User: The target is an HTH araC/xylS-type domain-containing protein from Collinsella: MLADLCAALITHLIRSNEPDIASQESVKKDSELVGRIHEYVAQHYREGRLSALADELGYDTSYLSAYIKRETAHTFKQLVNEERMRHAIRMLRNSQEPIYKIAQNVGISNLTQFYRRFHEYAGMTPQEYRTSPLR

The starting antibody Fv, numbered sequentially along each chain, is: VH: EVQLQESGPSLVKPSQTLSLTCSVTGDSVTRGVWSWIRKFPGNKLEYMGYINKNGNTRYHPSLKSRISITRDTSKNQYYLQLNSVTTEDTATYYCARFNVNYWGQGTSVTVSS VL: DIVLTQSPATLSVTPGDSVSLSCRASQSVQDFVHWYQQKSHESPRLLIKYADESMSGIPSRFSGSGSGTDFTLSINSVETEDFGMYFCQQVYKSPYTFGGGTKLEIK

Folding the sequences together gives this model.
């Protein structure tokens, strides 16, 4: 933890002290880091955890949490939930799988929570989504 | 920090079209469900409809023949158009993100000759 | 349309009292009810979603309960800032109708 925080602080200071070249490398580094965050979410939306991503990337968990919120306007949990809901929608459109199995497939074991999170995302229940002609 | 701000006319003549804009900062209109709600004199609230992340809309059935909700993703704005207004459309209009606590301040619209 | 009936229309209380506001739906909406507070000249504030899920930053004295057709918003030990209008909304089936509101006022 302390070593990870120190590494992040040192990286930040280096960027601040080398304006032209460091600025170009800093922008490229930040773009690549955001890309790695989205890739992790795309691959691990069923079971992924922020702490595991932080360990993989070599960052302090609190630092990475703030970074994700700043750069994407969303928390890690929100990014994961959005990915889960995108997959749920695809399954609702493209299969006749029971809704409880869709919830399990996207990593949500509590069916009540699946209905609520889907309703927040889509504006309607999963059942209504499946039976309605949505555009 | 997410902010929503309504803009548009405060006075509209009967039979004309009411057009309102919601400007969104701190979040993208391509994420989530974005609503229009109005409050009539006498504290009655009406959910008018929404536009979702795919651009699909759902409207209150009583308004379906004359309401349109659209968006411009490049400006991060979404819009309400209400055709053929009458004095019964006099209300405070709010834009809001559905199921979360992001609301505009509201804009008062009077429909009068 | 699903009709939501809120009662009482007005509730007069002294600060420190505990109160319950009722919302009754004309047909089952499962747990898809939201509760809002609206003070004069302000936008509505979402307090409770899905009958019992408190929004972040809402004082713990507010809680929600119910399912099906009968829903309750409880305020334990009302404070002076709690006075205003309270609305329920069903979000189960479009159109997502609101109740007529309960005015919470000082006795």
């Amino acid at each position: 933890m302390l070593a990870d925080l120190c590494a992040a602080l040192i990286t930040h200071l280096i960027r601040s002290n080398e304006p032209d070249i460091a600025s170009q490398e800093s922008v490229k580094k930040d773009s690549e880091l955001v890309g790695r965050i989205h890739e992790y979410v795309a691959q691990h939306y069923r079971e992924g955890r922020l702490s595991a991503l932080a360990d993989e990337l070599g960052y302090d968990t609190s630092y990475l949490s703030a970074y994700i919120k700043r750069e994407t306007a969303h928390t890690f949990k929100q990014l994961v939930n959005e990915e889960r809901m995108r997959h749920a929608i695809r399954m609702l459109r493209n299969s006749q799988e029971p809704i409880y199995k869709i919830a399990q497939n996207v990593g949500i074991s509590n069916l009540t929570q699946f209905y609520r999170r889907f309703h927040e995302y889509a504006g309607m229940t999963p059942q209504e989504y499946r039976t309605s002609p949505l555009r | 920090e997410v902010q929503l701000q309504e803009s548009g006319p405060s006075l509209v003549k009967p039979s004309q079209t009411l057009s309102l804009t919601c400007s969104v900062t701190g979040d993208s209109v391509t994420r989530g469900v974005w609503s229009w709600i109005r409050k009539f004199p006498g504290n009655k609230l009406e959910y008018m409809g929404y536009i979702n992340k795919n651009g699909n809309t759902r409207y209150h059935p009583s308004l379906k023949s004359r309401i349109s909700i659209t968006r411009d993703t490049s400006k991060n704005q979404y819009y309400l158009q209400l055709n053929s207004v009458t004095t019964e459309d006099t209300a405070t209009y709010y834009c809001a993100r559905f199921n979360v606590n992001y609301w505009g301040q509201g804009t008062s619209v009077t429909v009068s000759s | 349309d699903i009709v939501l009936t809120q009662s009482p229309a007005t509730l007069s209380v002294t600060p420190g009292d505990s109160v319950s506001l009722s919302c009754r739906a004309s047909q089952s909406v499962q747990d898809f009810v939201h509760w809002y507070q609206q003070k004069s000249h302000e936008s509505p504030r979402l307090l409770i979603k899905y009958a019992d899920e408190s929004m972040s930053g809402i004082p713990s004295r507010f809680s929600g309960s119910g399912s099906g057709t009968d829903f309750t918003l409880s305020i334990n030990s009302v404070e002076t800032e709690d006075f205003g209008m309270y609305f329920c909304q069903q979000v189960y089936k479009s159109p997502y109708t609101f109740g007529g509101g309960t005015k919470l006022e000082i006795k």

All structures and binding outcomes here are predictions, and none comes from measurement.

What happens with heavy-chain G26W plus light-chain F32N and V91H?

Advisor: This trial ranks far worse, with no reliable pose. Originally, light-chain Phe32 and Val91 both lie against target His119, while heavy-chain Gly26 has no steady contact. Polar replacements may spoil that packing, though no substitution is tested alone.

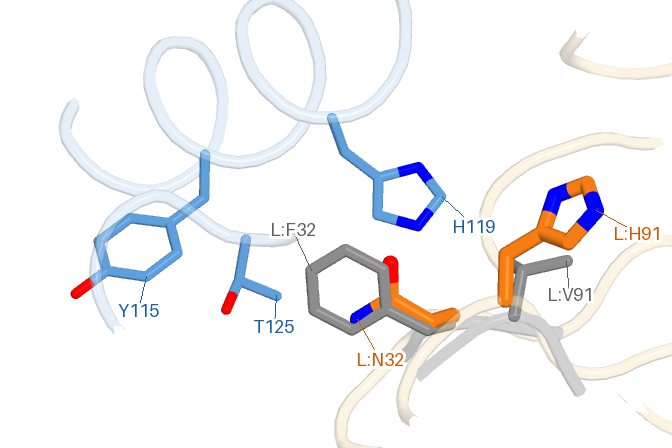
Light-chain F32N and V91H are overlaid on the earlier pose, with old side chains gray, new ones orange, and target Tyr115, His119 and Thr125 blue. In every panel, a dashed line is a polar contact in that particular model; some don't hold up in repeat predictions, and the text doesn't count them.

User: What about heavy-chain N99Q with light-chain E53A?

Advisor: Predicted binding is reduced. Heavy-chain Gln99 keeps the hydrogen bond to target His119 but stops packing against Glu120. Light-chain Ala53 gives up glutamate's salt bridges to target Arg116 and Arg117, which probably outweighs any relief from repulsion by Glu120.

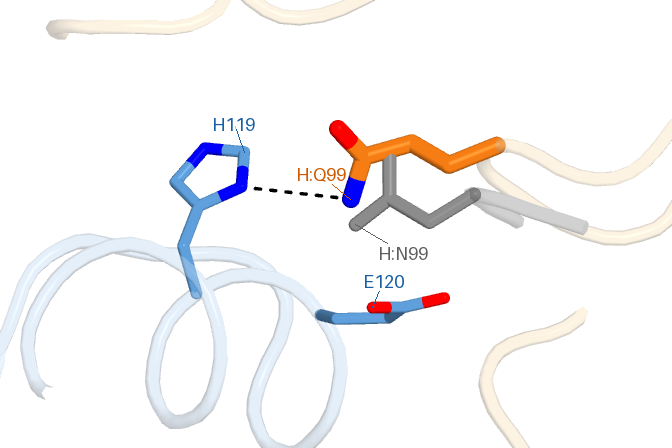
Heavy-chain N99Q is shown with target His119 and Glu120.

User: And heavy-chain R31L with light-chain Y50L?

Advisor: The calculation strongly disfavors the pair and cannot place it confidently. In the baseline, heavy-chain Arg31 rests on target His74, while light-chain Tyr50 packs against and hydrogen-bonds with target Arg116, His119 and Glu120. Losing that ring and hydroxyl is plausibly the larger cost.

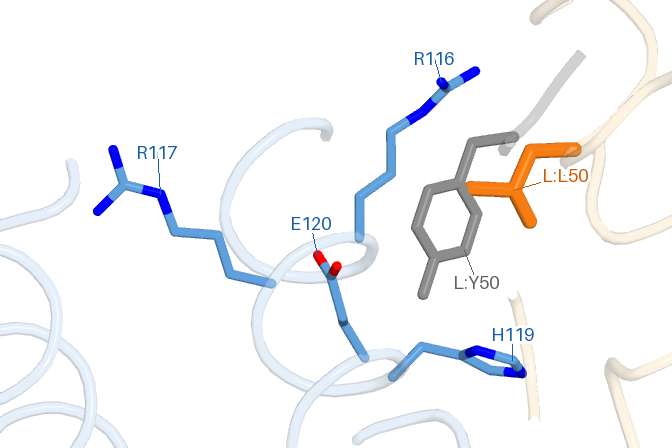
Light-chain Y50L appears beside target Arg116, Arg117, His119 and Glu120.

User: How do heavy-chain R31K and light-chain F32W fare?

Advisor: They rank worse. Heavy-chain residue 31 moves from target His74 to Glu82. Light-chain Trp32 covers target Tyr115, His119 and Thr125 as phenylalanine does, but heavy-chain Asn99 loses its hydrogen bond to target His119, and light-chain Tyr50 its packing there. The larger ring may crowd these neighbors.

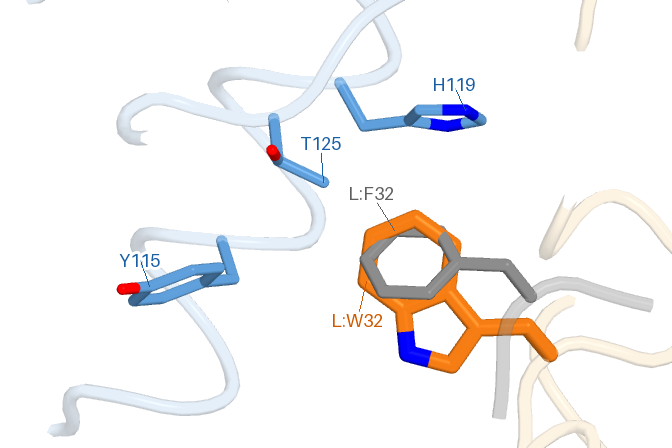
Light-chain F32W is drawn with target Tyr115, His119 and Thr125.

User: What do heavy-chain K53F and F98N do?

Advisor: Predicted binding is improved, and this becomes the baseline. Where heavy-chain Lys53 meets only target Tyr121, phenylalanine spreads across target Ile89, Tyr121 and Ala122, a largely nonpolar patch suited to a ring. Heavy-chain Asn98 forfeits packing on target His119 and Gly123, so K53F is the likelier contributor, though it is not isolated.

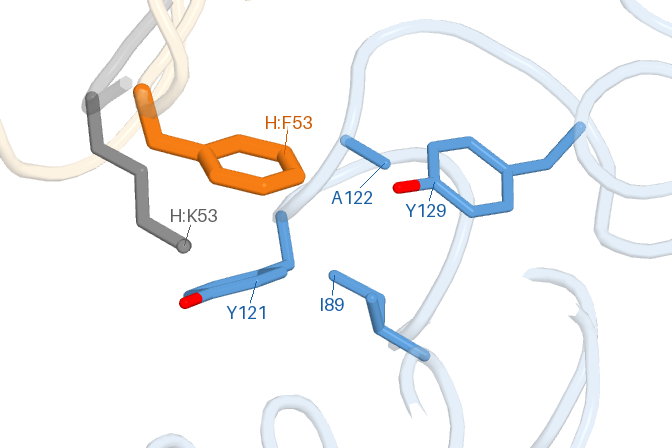
Heavy-chain K53F is shown with target Ile89, Tyr121, Ala122 and Tyr129.

User: What about heavy-chain F53H and N99T with light-chain V91T?

Advisor: Predicted binding is essentially unchanged, so the baseline stays. Heavy-chain His53 loses target Ile89 but hydrogen-bonds to the Tyr121 backbone, and heavy-chain Thr99 adds a hydrogen bond to target Glu120. Light-chain Thr91 keeps its backbone bond to target His119 without the packing. Polar gains may offset nonpolar losses.

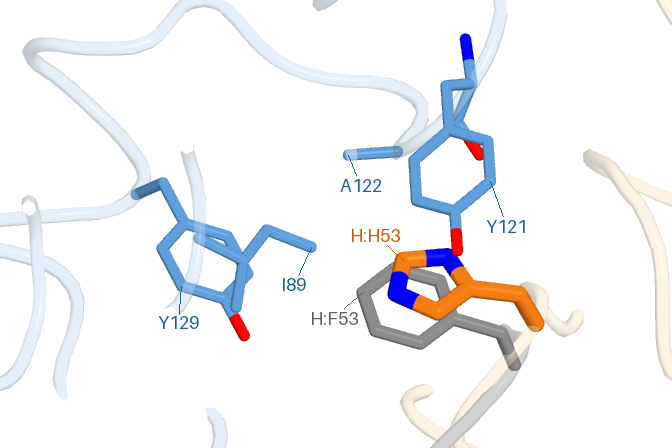
Heavy-chain F53H appears with target Ile89, Tyr121, Ala122 and Tyr129.

User: And heavy-chain N56Q and N98L with light-chain F32Y?

Advisor: This trial is favored, and all three substitutions carry forward. Heavy-chain positions 56 and 98 previously lack steady contacts; now the glutamine grazes target Leu134 and Arg135, and the leucine target Glu120 and Gly123. Light-chain Tyr32 retains packing on target His119 and Thr125. Elsewhere, heavy-chain Gly26, Arg31 and Phe53 gain contacts with target His74, Tyr121 and Tyr129, respectively, suggesting better overall seating.

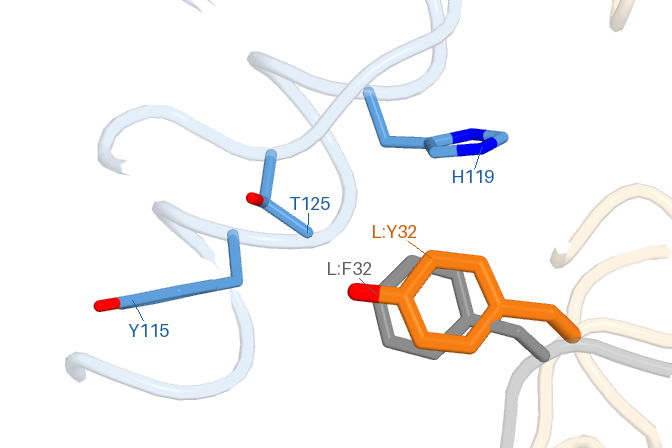
Light-chain F32Y is drawn beside target Tyr115, His119 and Thr125.

User: What follows from heavy-chain G32S and G55T with light-chain Y50R?

Advisor: Predicted binding is greatly reduced, and the pose is different. Light-chain Arg50 leaves tyrosine's site at target Arg116, His119 and Glu120 to pair with target Glu83, close to the like-charged Arg86. Neither new heavy-chain residue holds a contact. A positive charge probably fits poorly beside target Arg116.

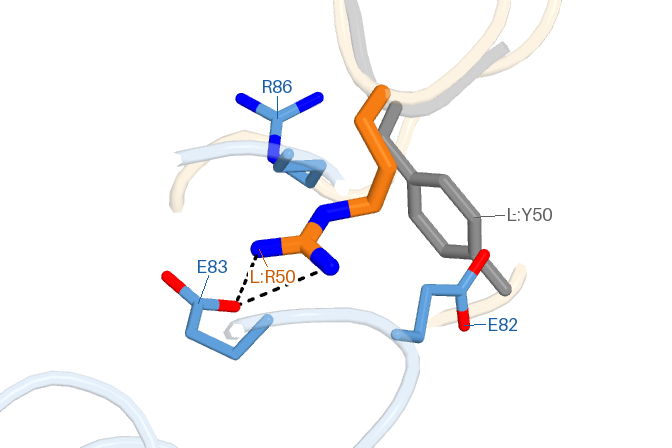
Light-chain Y50R is shown near target Glu82, Glu83 and Arg86, with the old binder overlaid on the new pose.

User: How about heavy-chain V33I and V100G?

Advisor: They rank worse. Heavy-chain Ile33 still touches target Ala122, but heavy-chain Gly100 loses valine's packing on target Glu120. The pose shifts, undoing the recently gained contacts with target His74, Tyr121 and Tyr129. Either added bulk or a looser loop could be responsible.

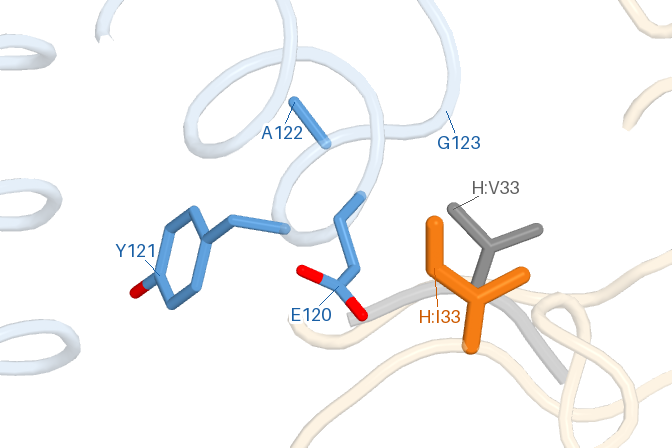
Heavy-chain V33I appears with target Glu120, Tyr121, Ala122 and Gly123.

User: And heavy-chain L98K with light-chain Y96K?

Advisor: These are strongly disfavored. Light-chain Lys96 loses tyrosine's hydrogen bond to the target Gly123 backbone, and heavy-chain Lys98 loses even leucine's faint contacts. Neither lysine finds a salt bridge, so unpaired charge near the interface is a plausible penalty.

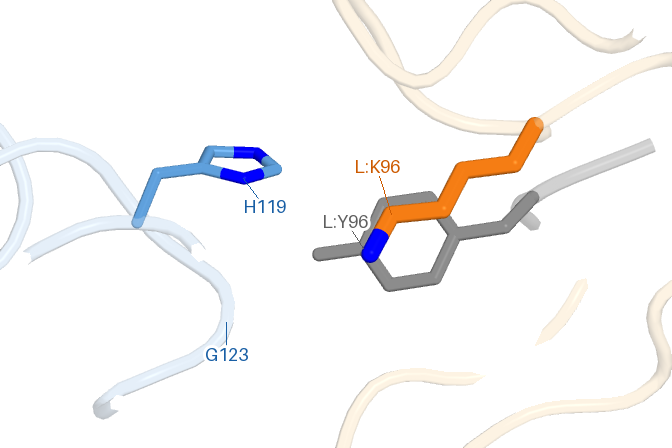
Light-chain Y96K is drawn with target His119 and Gly123.

User: What about heavy-chain G32L with light-chain E53L?

Advisor: The variant ranks far worse and has no dependable pose. Leucine cannot reproduce the salt bridges from light-chain Glu53 to target Arg116 and Arg117. It may also be too bulky to replace heavy-chain Gly32, which just brushes target Tyr121.

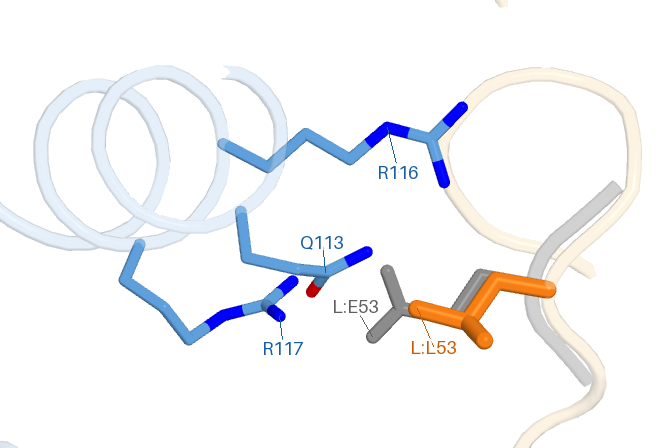
Light-chain E53L is overlaid on the earlier pose beside target Gln113, Arg116 and Arg117.

User: How do heavy-chain G32R and Y102F compare?

Advisor: Predicted binding is reduced. Heavy-chain Arg32 gains a salt bridge to target Glu82 and lies against Tyr121, but heavy-chain Arg31 and Gly26 lose their contacts with target Tyr121 and His74. Heavy-chain Phe102 drops tyrosine's light touch on target His74 and Gln78. The new arginine may simply displace useful interactions.

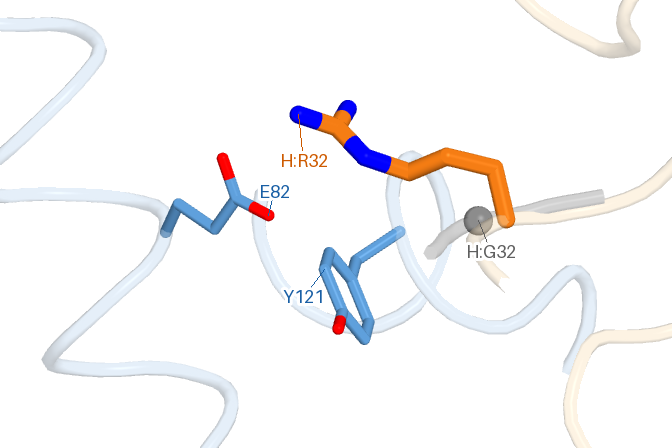
Heavy-chain G32R is shown with target Glu82 and Tyr121.

User: And heavy-chain F53L with light-chain Y96R?

Advisor: The calculation disfavors them. Heavy-chain Leu53 keeps target Ile89 and Tyr121 but loses Ala122 and Tyr129, and the pose shifts. Light-chain Arg96 preserves the hydrogen bond to target Gly123. Reduced coverage or added charge could explain the decline.

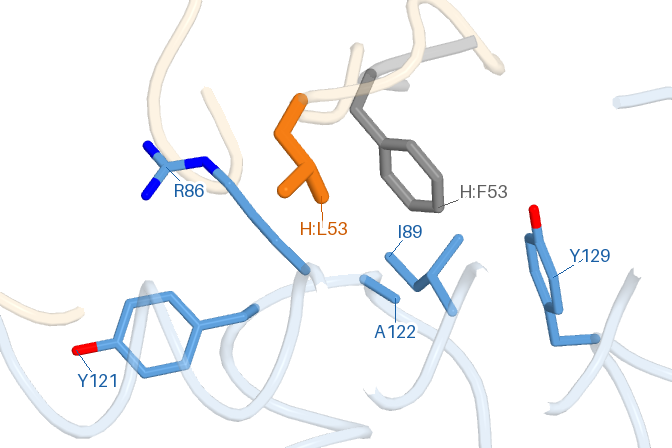
Heavy-chain F53L appears among target Arg86, Ile89, Tyr121, Ala122 and Tyr129.

User: What do heavy-chain N54K and light-chain D52F do?

Advisor: Predicted binding is sharply reduced, and no trustworthy pose emerges. In the baseline, heavy-chain Asn54 hydrogen-bonds to target Tyr129, and light-chain Asp52 pairs with target Arg116. Phenylalanine cannot form that salt bridge, and the longer, charged lysine may fit asparagine's site poorly.

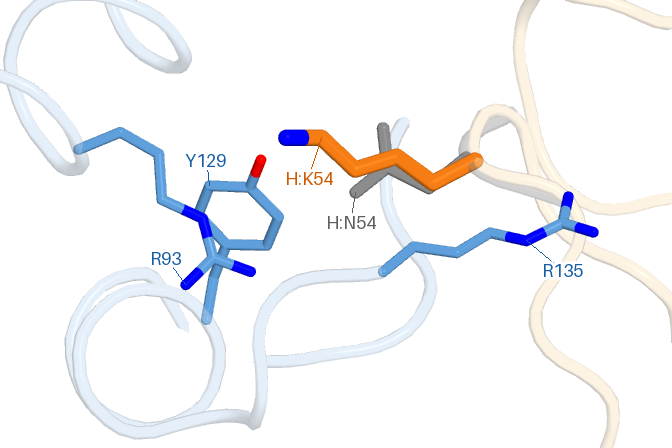
Heavy-chain N54K is overlaid on the earlier pose near target Arg93, Tyr129 and Arg135.

User: How about heavy-chain V100T with light-chain Y96F?

Advisor: This ranks better and becomes the baseline. Heavy-chain Thr100 loses valine's packing on target Glu120, while light-chain Phe96, lacking the hydroxyl, only grazes target Gly123 instead of hydrogen-bonding to it. These contact changes do not explain the gain.

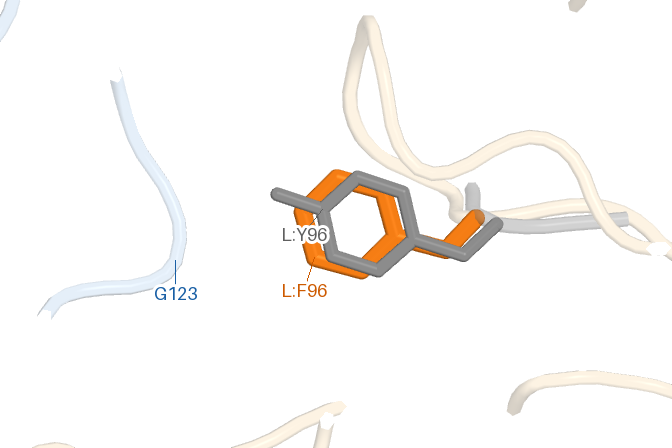
Light-chain Y96F is drawn beside target Gly123.

User: What about heavy-chain L98W with light-chain Y32W and K49P?

Advisor: The combination is disfavored. Heavy-chain Trp98 engages target His119, Glu120 and Gly123 more fully than leucine, and light-chain Trp32 adds target Tyr115. However, light-chain Pro49 removes lysine's salt bridge to target Glu120 and may distort the backbone beside light-chain Tyr50. Crowding by the tryptophans is also possible.

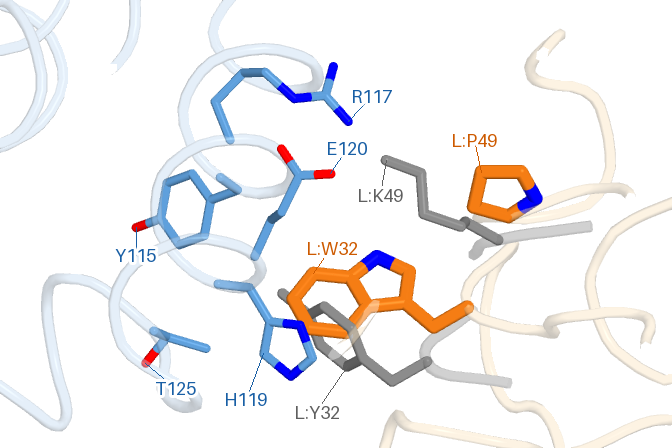
Light-chain Y32W and K49P appear with target Tyr115, Arg117, His119, Glu120 and Thr125.

User: And heavy-chain V33L with F53H?

Advisor: They rank far worse. Heavy-chain Leu33 reaches target Gly123 as well as Ala122, but heavy-chain His53 keeps only target Ile89 from phenylalanine's patch. Since histidine is tolerated in an earlier combination, the larger leucine may be pushing it away.

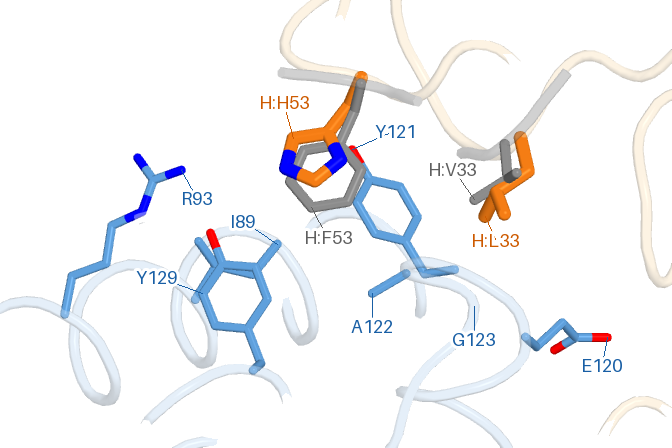
Heavy-chain F53H and V33L are shown with target residues including Ile89, Tyr121, Ala122, Gly123 and Tyr129.

User: Which design is best overall?

Advisor: It carries heavy-chain K53F, N56Q, F98L and V100T with light-chain F32Y and Y96F. It ranks far better than the start and has a confidently predicted interface: VH: EVQLQESGPSLVKPSQTLSLTCSVTGDSVTRGVWSWIRKFPGNKLEYMGYINFNGQTRYHPSLKSRISITRDTSKNQYYLQLNSVTTEDTATYYCARLNTNYWGQGTSVTVSS VL: DIVLTQSPATLSVTPGDSVSLSCRASQSVQDYVHWYQQKSHESPRLLIKYADESMSGIPSRFSGSGSGTDFTLSINSVETEDFGMYFCQQVYKSPFTFGGGTKLEIK

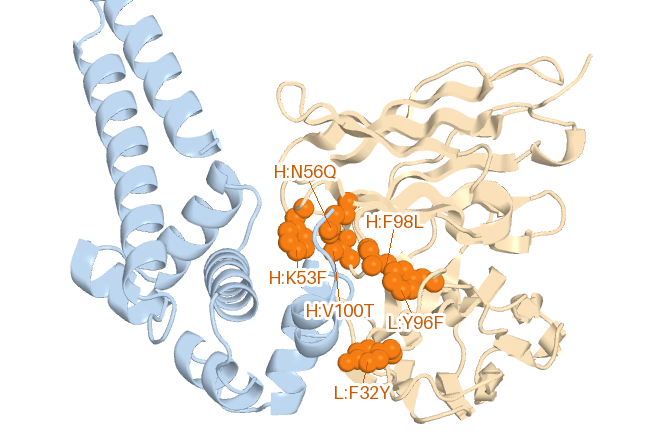
The final complex shows the target in pale blue and the binder in pale orange, with side chains that differ from the start as orange spheres.

User: What does this target want from a binder?

Advisor: The predictions favor aromatic packing around target His119, flanked by complementary charges, although grouped substitutions make each position's role an inference. Light-chain Tyr50 is central, supported by light-chain Val91 and tyrosine or phenylalanine at position 32. Acidic light-chain residues 31, 52 and 53 meet target Arg116, the last also reaching Arg117, while light-chain Lys49 pairs with target Glu120.

The favored heavy chain spreads its Phe53 over target Ile89, Tyr121, Ala122 and Tyr129. Heavy-chain Asn54, Gln56 and Asn99 supply neutral hydrogen-bonding groups, and heavy-chain Arg31 and Arg97 pair with target Glu82.

The predictions disfavor designs that replace light-chain Tyr50 or its charged neighbors, enlarge heavy-chain Gly32 or Val33, or put tryptophan at light-chain 32. They also argue against positive charge at light-chain 96 or heavy-chain 54 and 98.